# A nanobody against the F5/8 type C domain of contactin-associated protein 1

The nanobody covered a patch of strands and loops on the F5/8 type C domain of human contactin-associated protein 1. Aliphatic and aromatic side chains lay there beside arginines and a polar loop with an accessible backbone. Every structure and binding effect described here was computed rather than measured.

Target sequence: CDEELVGPLYARSLGASSYYSLLTAPRFARLHGISGWSPRIGDPNPWLQIDLMKKHRIRAVATQGSFNSWDWVTRYMLLYGDRVDSWTPFYQRGHNSTFFGNVNESAVVRHDLHFHFTARYIRIVPLAWNPRGKIGLRLGLYGC

Starting nanobody: QLQLVESGGGLVQPGGSLRLSCAASGFNFQFFWMAWVRQPHGKGLEYIATINFNGSDKYYSDSVKGRFTISRDNAKNTLYLQMNSLKPEDTAMYYCARLLDPDTREINYKGQGTQVTVSS

The two are predicted to dock like this:
């Protein structure tokens, strides 16, 4: 149970609060892809959303910054749910519930979750990012 | 932009009560653990209370347990601290803080604070 779940999705399954340009739309937020997702400048509540089309057990999350850029997320949290109007913040007692992300645009930083959850929809909420750039994100989710 | 604005501080006699409020804006308040921390003059920050995103879990330091109550109203994006049986030792600047991790008590933002002074 360690299949990368985001790469195979159709573009319509990747959404976001906003995007900075057509070349940084949510469909570019796949691991190892060209570009990445960036929200518009000034988005007060940025998020990237994945619709897995059905419930999956999620065991790990991984991030990259945007390809060949100064744009990467350094800290983020997860929300999950089975409906787009009902979200649960990820929390694991006794372990980190928010995640250190990237320190450059290219490396993949993976976190294995101590508490696996089952959900159809996942949102990644950036909390901090490279101060010399902006939010830039490519995402992997692992599970079954 | 992210803001936390504390209010409700003031001068009170020992044994008195105060209610602090913290107005939050610029983020989805309902998804975050929040805390009250205080800093007595010339001393370090002291964690006094934390509350999870829906209010179901609360923590208090031993110094305030039984006297202070943390609460939140997610519809109003407001955090509260009810302080009863105040002592001179409670004199401090009180800050509302957003936690990144309740277990490590990591704060990534705190407000400007509100002064509470307990004296005769």
């Amino acid at each position: 149970c360690d299949e990368e779940l985001v790469g195979p999705l159709y573009a319509r399954s990747l959404g976001a609060s906003s995007y900075y340009s057509l070349l940084t739309a949510p469909r570019f937020a796949r691991l190892h892809g060209i570009s990445g997702w960036s929200p518009r400048i000034g988005d007060p509540n940025p998020w990237l959303q994945i619709d897995l089309m059905k419930k999956h057990r999620i065991r790990a999350v991984a991030t990259q910054g945007s390809f060949n850029s100064w744009d990467w997320v350094t800290r983020y949290m997860l929300l999950y749910g089975d409906r787009v109007d009902s979200w649960t913040p990820f929390y694991q007692r006794g372990h980190n519930s928010t995640f250190f992300g990237n320190v450059n645009e290219s490396a993949v930083v993976r976190h294995d979750l101590h508490f696996h959850f089952t959900a159809r929809y996942i949102r990644i909420v950036p909390l901090a990012w490279n101060p010399r750039g902006k939010i830039g994100l490519r995402l992997g989710l692992y599970g079954c | 932009q992210l803001q936390l604005v504390e209010s409700g501080g003031g001068l009170v006699q020992p044994g008195g009560s105060l209610r602090l409020s913290c107005a939050a804006s610029g983020f989805n308040f309902q998804f975050f653990w929040m805390a009250w921390v205080r800093q007595p003059h010339g001393k370090g920050l002291e964690y006094i209370a934390t509350i999870n995103f829906n209010g179901s879990d609360k923590y208090y330091s031993d110094s305030v347990k039984g006297r202070f109550t943390i609460s939140r109203d997610n519809a109003k994006n407001t955090l509260y601290l009810q302080m009863n049986s105040l002592k001179p030792e409670d004199t401090a600047m009180y800050y509302c803080a957003r936690l990144l991790d309740p277990d490590t008590r990591e704060i990534n933002y705190k407000g400007q604070g509100t002064q509470v002074t307990v004296s005769s």

Numbering is sequential along each chain and follows no antibody scheme. Initially, binder F31 rested on target L79, W87 and P89, binder F32 on target M77 and L127, and binder F53 on target P89. Binder W33 and P102 met target Y91, while binder D57 and E106 formed salt bridges with target R93 and R75, respectively. Each trial made swaps in the parent sequence, meaning the best nanobody so far, and was compared with it.

## Trial 1

With D57E, R98M, D101S and D103L, predicted affinity fell sharply. Binder D57 had paired with target R93, and binder D103 had hydrogen-bonded to the backbone of target G94, which a leucine side chain cannot do. No reliable pose emerged, and no single swap could be blamed.

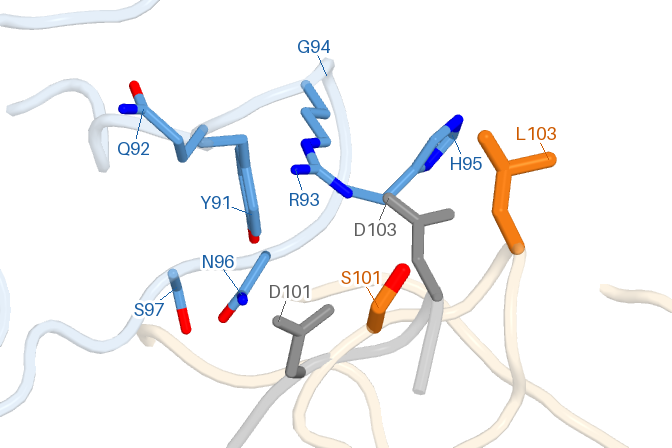
Binder swaps D103L and D101S near target R93 to S97, with old side chains gray, new ones orange and target residues blue. Throughout, dashed lines are the polar contacts of just the one model drawn; a bond that most other predictions lack is treated as absent in the text.

## Trial 2

L100I was predicted to be harmless, but was not kept. Isoleucine still lay against target R75 and also reached target L127, but the backbone hydrogen bond to target T98 disappeared. Gains and losses across the interface apparently balanced.

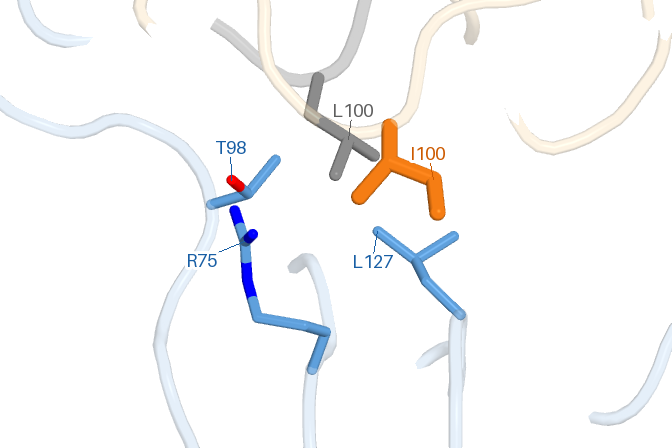
Binder swap L100I with target R75, T98 and L127.

## Trial 3

N28T, F31W, L100I and R105K together left computed binding about level, and the parent sequence stood. Binder T28 hydrogen-bonded to target N45, which asparagine had only grazed. The larger ring of binder W31 kept target L79 but traded W87 and P89 for W47 and V125. Binder K105, like the arginine before it, found no lasting partner. Binder P102 and D103 lost contacts, perhaps offsetting the gains.

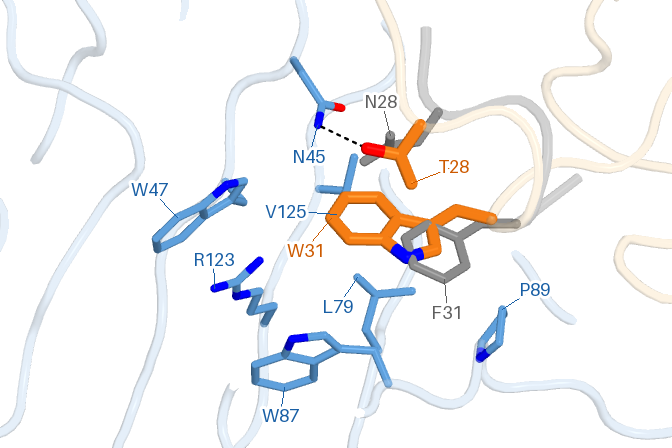
Binder swaps F31W and N28T with target N45, W47, L79, W87, P89 and V125.

## Trial 4

The combination D57Y, D101T, D103W and T104S was computed to be very unfavorable. It removed the carboxylates that had engaged target R93 and the G94 backbone. Bulky rings may suit this polar loop poorly, but the new pose was too uncertain to tell.

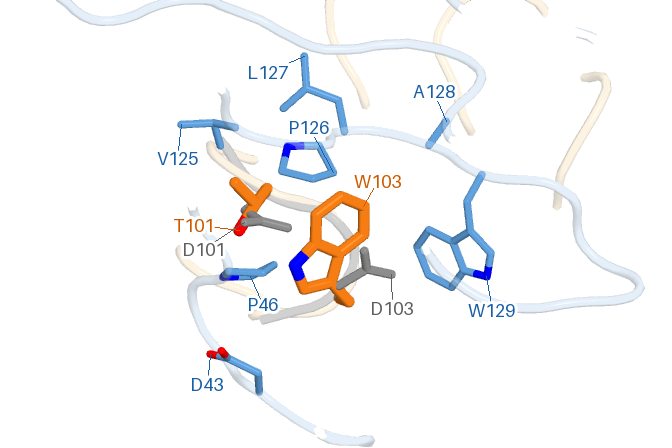
Binder swaps D103W and D101T, with the old binder laid onto the new pose, near target D43, P46 and V125 to W129.

## Trial 5

N28T, F31W, L100I and N108Q came out slightly ahead in the prediction and were carried forward. The first three made the same contacts as in trial 3. Binder Q108, one methylene longer than the unengaged asparagine, hydrogen-bonded to the backbone of target L127. Binder D101 also gained a salt bridge to target R75 and hydrogen bonds to target T98. Glutamine's reach plausibly helped, although trial 3 also differed in carrying R105K.

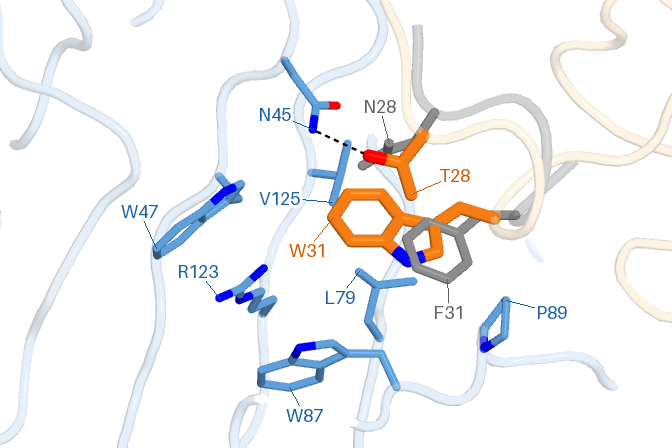
Binder swaps F31W and N28T among target N45, W47, L79 and V125.

## Trial 6

Computed binding went down steeply with W31Y, D101N, E106D and Q108G, and no dependable complex was found. Binder D101 and E106 had both paired with target R75. Neutralizing one and shortening the other may have undone that pairing, while glycine removed the side chain bonded to target L127.

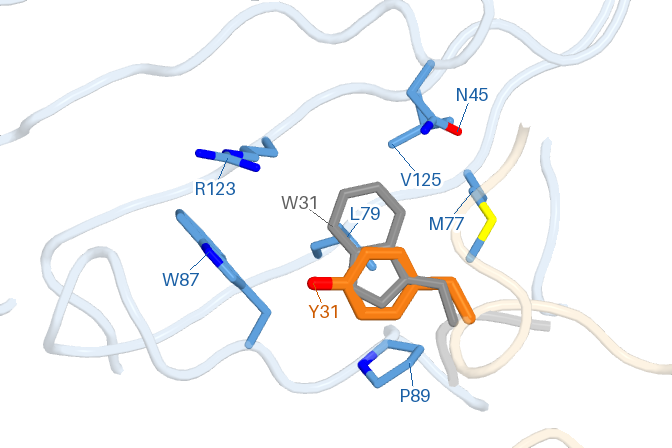
Binder swap W31Y with target L79, W87, P89 and V125.

## Trial 7

F53M alone was predicted to be very harmful. Binder F53 had lain against target P89 and Y91, whereas the methionine variant could not be placed reliably. A flat ring probably fits proline and tyrosine better than a flexible chain does, even a hydrophobic one.

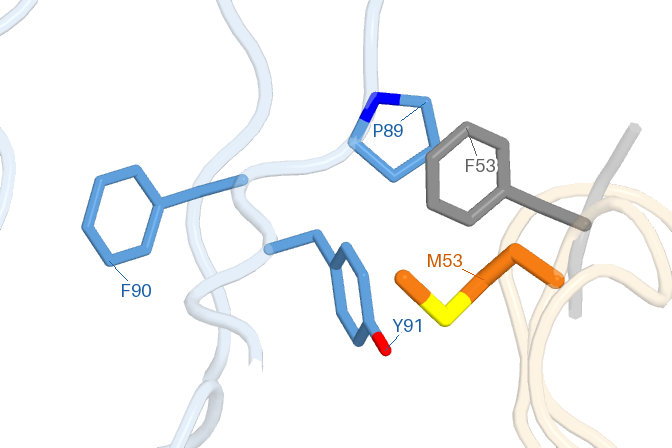
Binder swap F53M beside target P89, F90 and Y91.

## Trial 8

N54D with Q108L came out far behind in the prediction, without a settled pose. Leucine could not reproduce the hydrogen bond from binder Q108 to the target L127 backbone. Binder N54 had no regular partner, but its new charge may also have mattered.

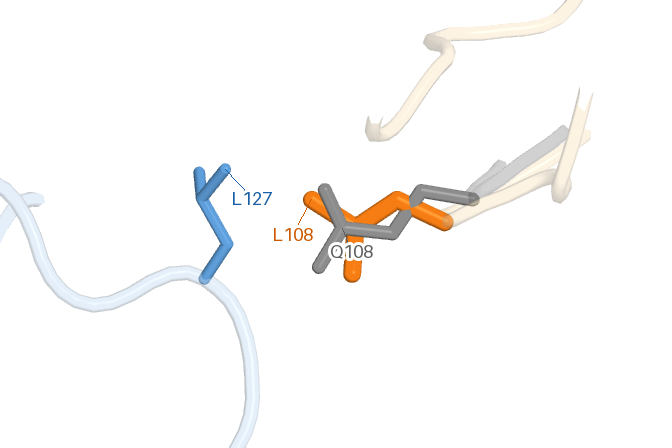
Binder swap Q108L beside target L127.

## Trial 9

Pairing T28S with F53M made predicted affinity fall greatly and left the pose in doubt. Serine retained a hydroxyl like the one threonine had offered target N45. Given trial 7, losing the binder's ring at 53 was probably explanation enough.

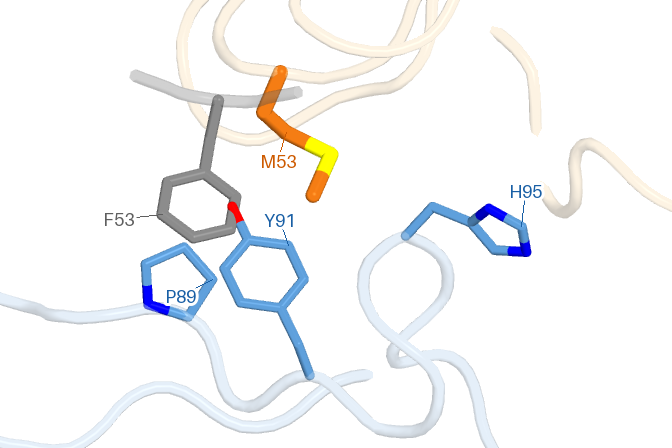
Binder swap F53M with target P89, Y91 and H95.

## Trial 10

I100Y and Q108Y were computed to be unfavorable together. Binder Y100 still touched target R75 and L127 but lacked the backbone hydrogen bond to target T98. Binder Y108 merely brushed target L127, and the salt bridges of binder D57 and D101 were lost. The two rings may have been too bulky to preserve this polar geometry.

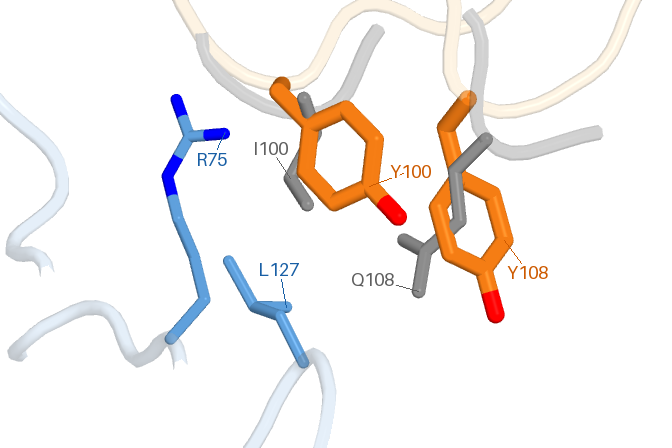
Binder swaps I100Y and Q108Y with target R75 and L127.

## Trial 11

Predicted affinity rose slightly with Q30E and R105K, and both entered the parent sequence. Before and after, binder position 30 only skimmed target P89 and binder position 105 had no stable partner, so their contacts did not explain the gain.

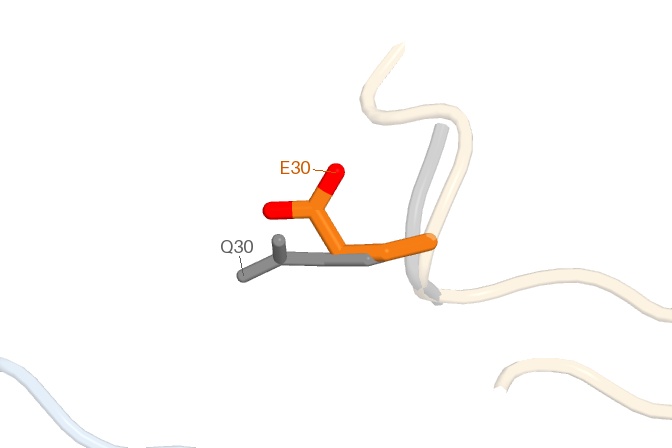
Binder swap Q30E, with no target residue near enough to draw.

## Trial 12

G26M, D57F, D101S and E106W were predicted to be severely harmful as a set, and gave no trustworthy pose. Binder G26 and D57 had been only marginal contacts in this parent sequence. Removing both acidic partners of target R75 was a likelier cause, especially as binder D101 had also hydrogen-bonded to target S97 and T98.

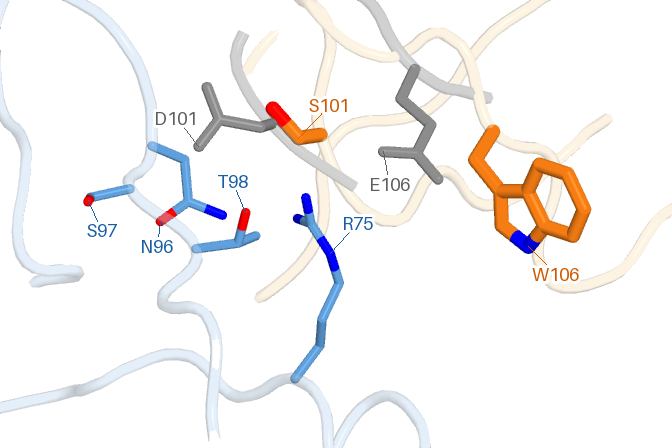
Binder swaps D101S and E106W with target R75, N96, S97 and T98.

## Trial 13

With T28N, W31Y, I100L and T104I, computed binding went far down. Binder N28 lost the hydrogen bond to target N45, and binder Y31 left target V125 for W87 and P89. Binder L100 kept target L127 but released R75 and T98. Binder I104 grazed target R75, whose salt bridge with binder E106 vanished. A looser hold on that arginine may have contributed.

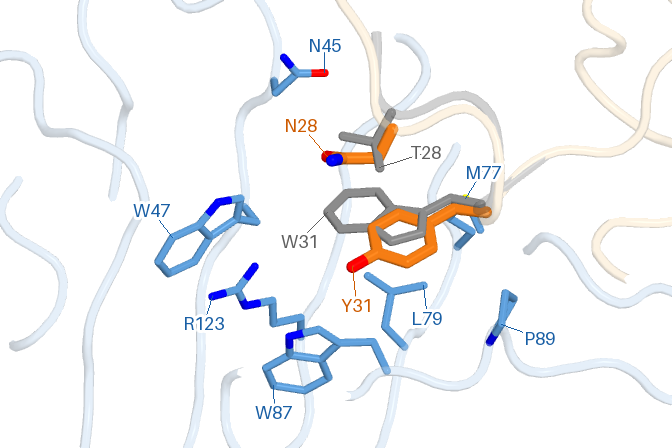
Binder swaps W31Y and T28N with target N45, L79, W87 and P89.

## Trial 14

Y59F plus I100D was computed to be strongly unfavorable. Binder F59 lost the tyrosine's faint contacts with target Y91 and R93. Binder D100 kept target T98 and L127, but neither rested on target R75 nor formed a salt bridge with it, and binder Q108 lost its hydrogen bond. An unpaired charge in a formerly nonpolar position was plausibly costly.

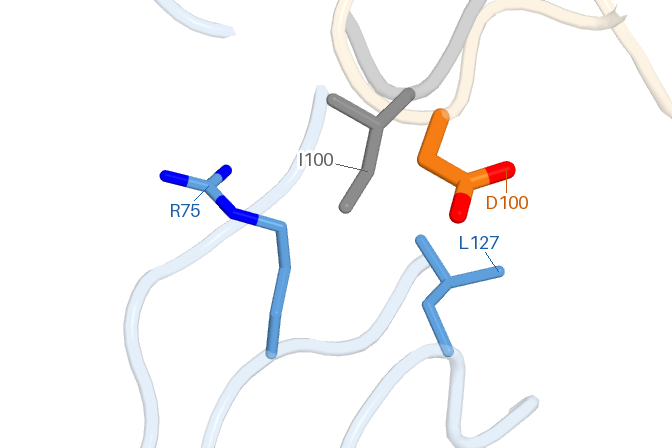
Binder swap I100D with target R75 and L127.

## Trial 15

The variant carrying W31Y, N54D, D57S and E106T came out far behind in the prediction. It shrank the ring that had covered target L79 and V125 and removed an acidic partner of target R75. With four swaps and no credible pose, the cause remained open.

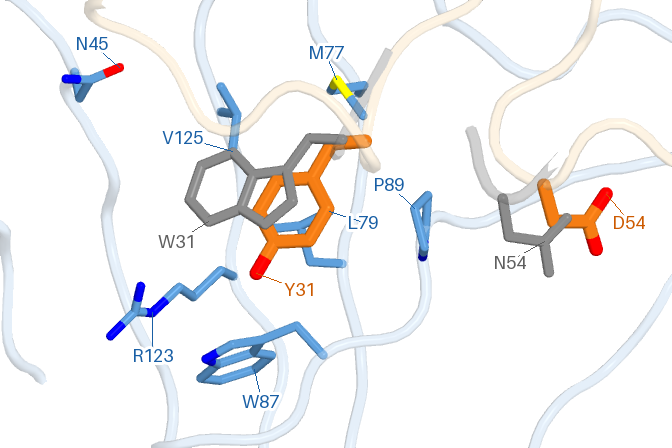
Binder swaps W31Y and N54D with target M77, L79, W87 and V125.

## Trial 16

Q108W by itself brought a large fall in predicted affinity, and the binding mode became uncertain. The slender amide of binder Q108 had reached the backbone of target L127, where a rigid indole probably could not fit in the same way.

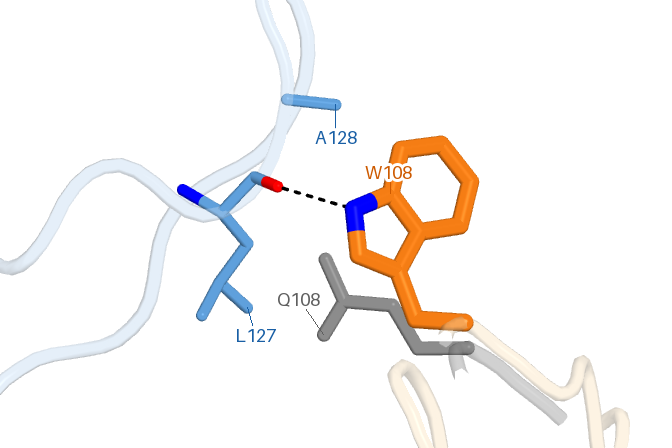
Binder swap Q108W beside target L127 and A128.

## Trial 17

I100T was predicted to be harmful. Threonine kept target L127 but lost the packing against target R75 and the backbone bond to target T98, and binder E106 lost its salt bridge. Since leucine and isoleucine had been interchangeable in trial 2, a larger aliphatic group seemed better suited to the arginine's hydrocarbon stem.

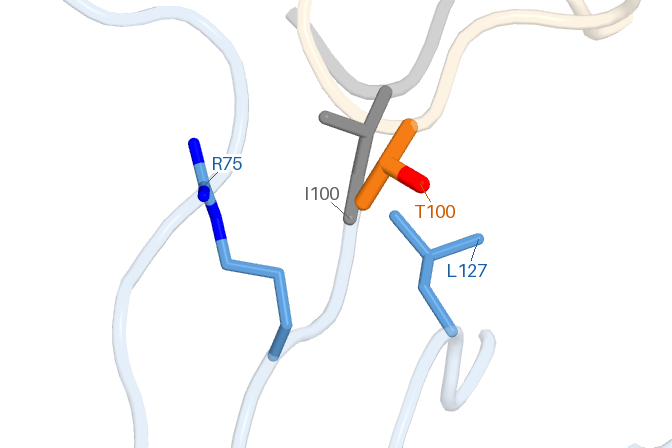
Binder swap I100T with target R75 and L127.

## Trial 18

Computed binding went up with N52S, which joined the parent sequence. Neither side chain touched the target consistently, although binder W31 regained a contact with target W47. The smaller serine may have acted indirectly, through the shape of the binder's loops.

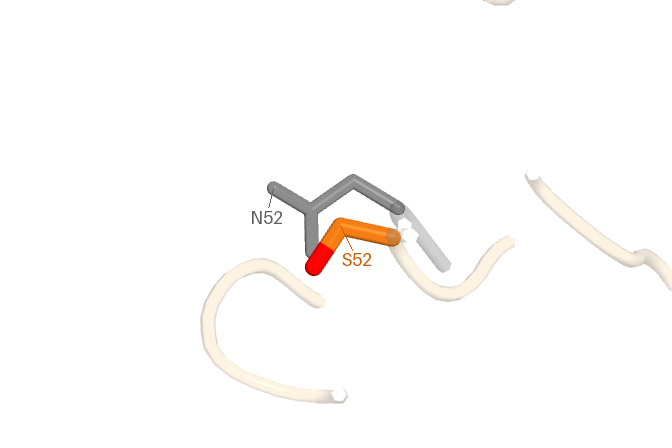
Binder swap N52S, with no target residue near enough to draw.

## Trial 19

T28N left predicted affinity essentially unchanged and was not adopted. The hydrogen bonds from binder T28 to target N45 disappeared, as did the contact between binder W31 and target W47. Both therefore seemed dispensable, making that tryptophan contact a doubtful explanation for trial 18.

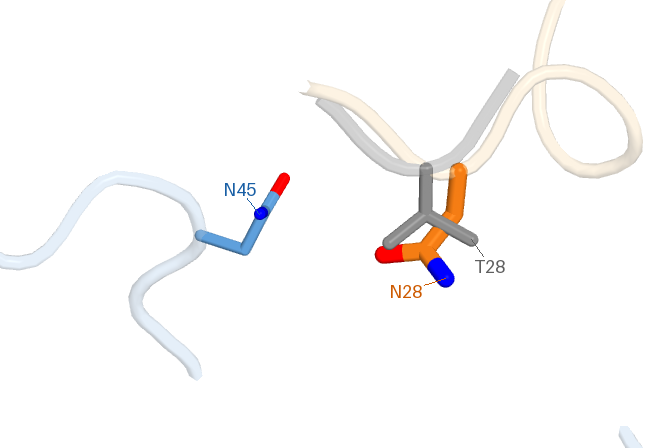
Binder swap T28N beside target N45.

## What the target asks of a binder

The best design came from trial 18 and was far ahead of the start in the prediction, with a moderately confident interface. It carried N28T, Q30E, F31W, N52S, L100I, R105K and N108Q.

Final nanobody: QLQLVESGGGLVQPGGSLRLSCAASGFTFEWFWMAWVRQPHGKGLEYIATISFNGSDKYYSDSVKGRFTISRDNAKNTLYLQMNSLKPEDTAMYYCARLIDPDTKEIQYKGQGTQVTVSS

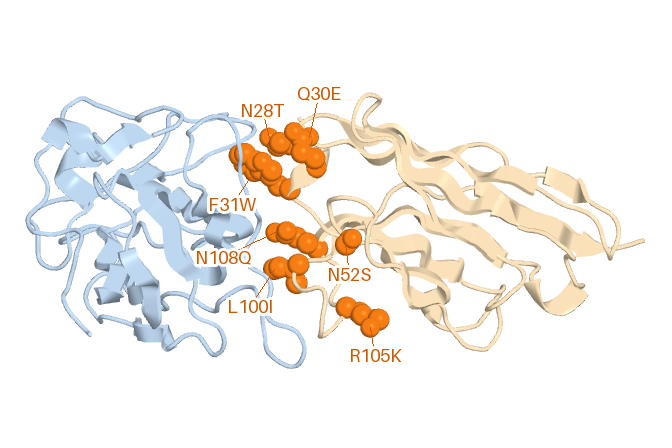
The whole final complex, with the target pale blue, the binder pale orange and side chains that differ from the start as orange spheres.

The predictions favored an aromatic face, with binder W31, F32, W33 and F53 covering target M77, L79, P89, Y91, V125 and L127. The clearest evidence was for the ring at 53. They also favored isoleucine or leucine at binder 100 and an acid at binder 106 against target R75, plus aspartates at binder 101 and 103 along the target's G94 to T98 loop, although these acids were only ever changed in groups. Glutamine suited binder 108, serine was preferred to asparagine at binder 52, and binder 28 accepted threonine or asparagine.

The predictions disfavored methionine at binder 53, tryptophan at 108, a small polar side chain at 100, and combinations that stripped away the acids facing target R75 and the polar loop.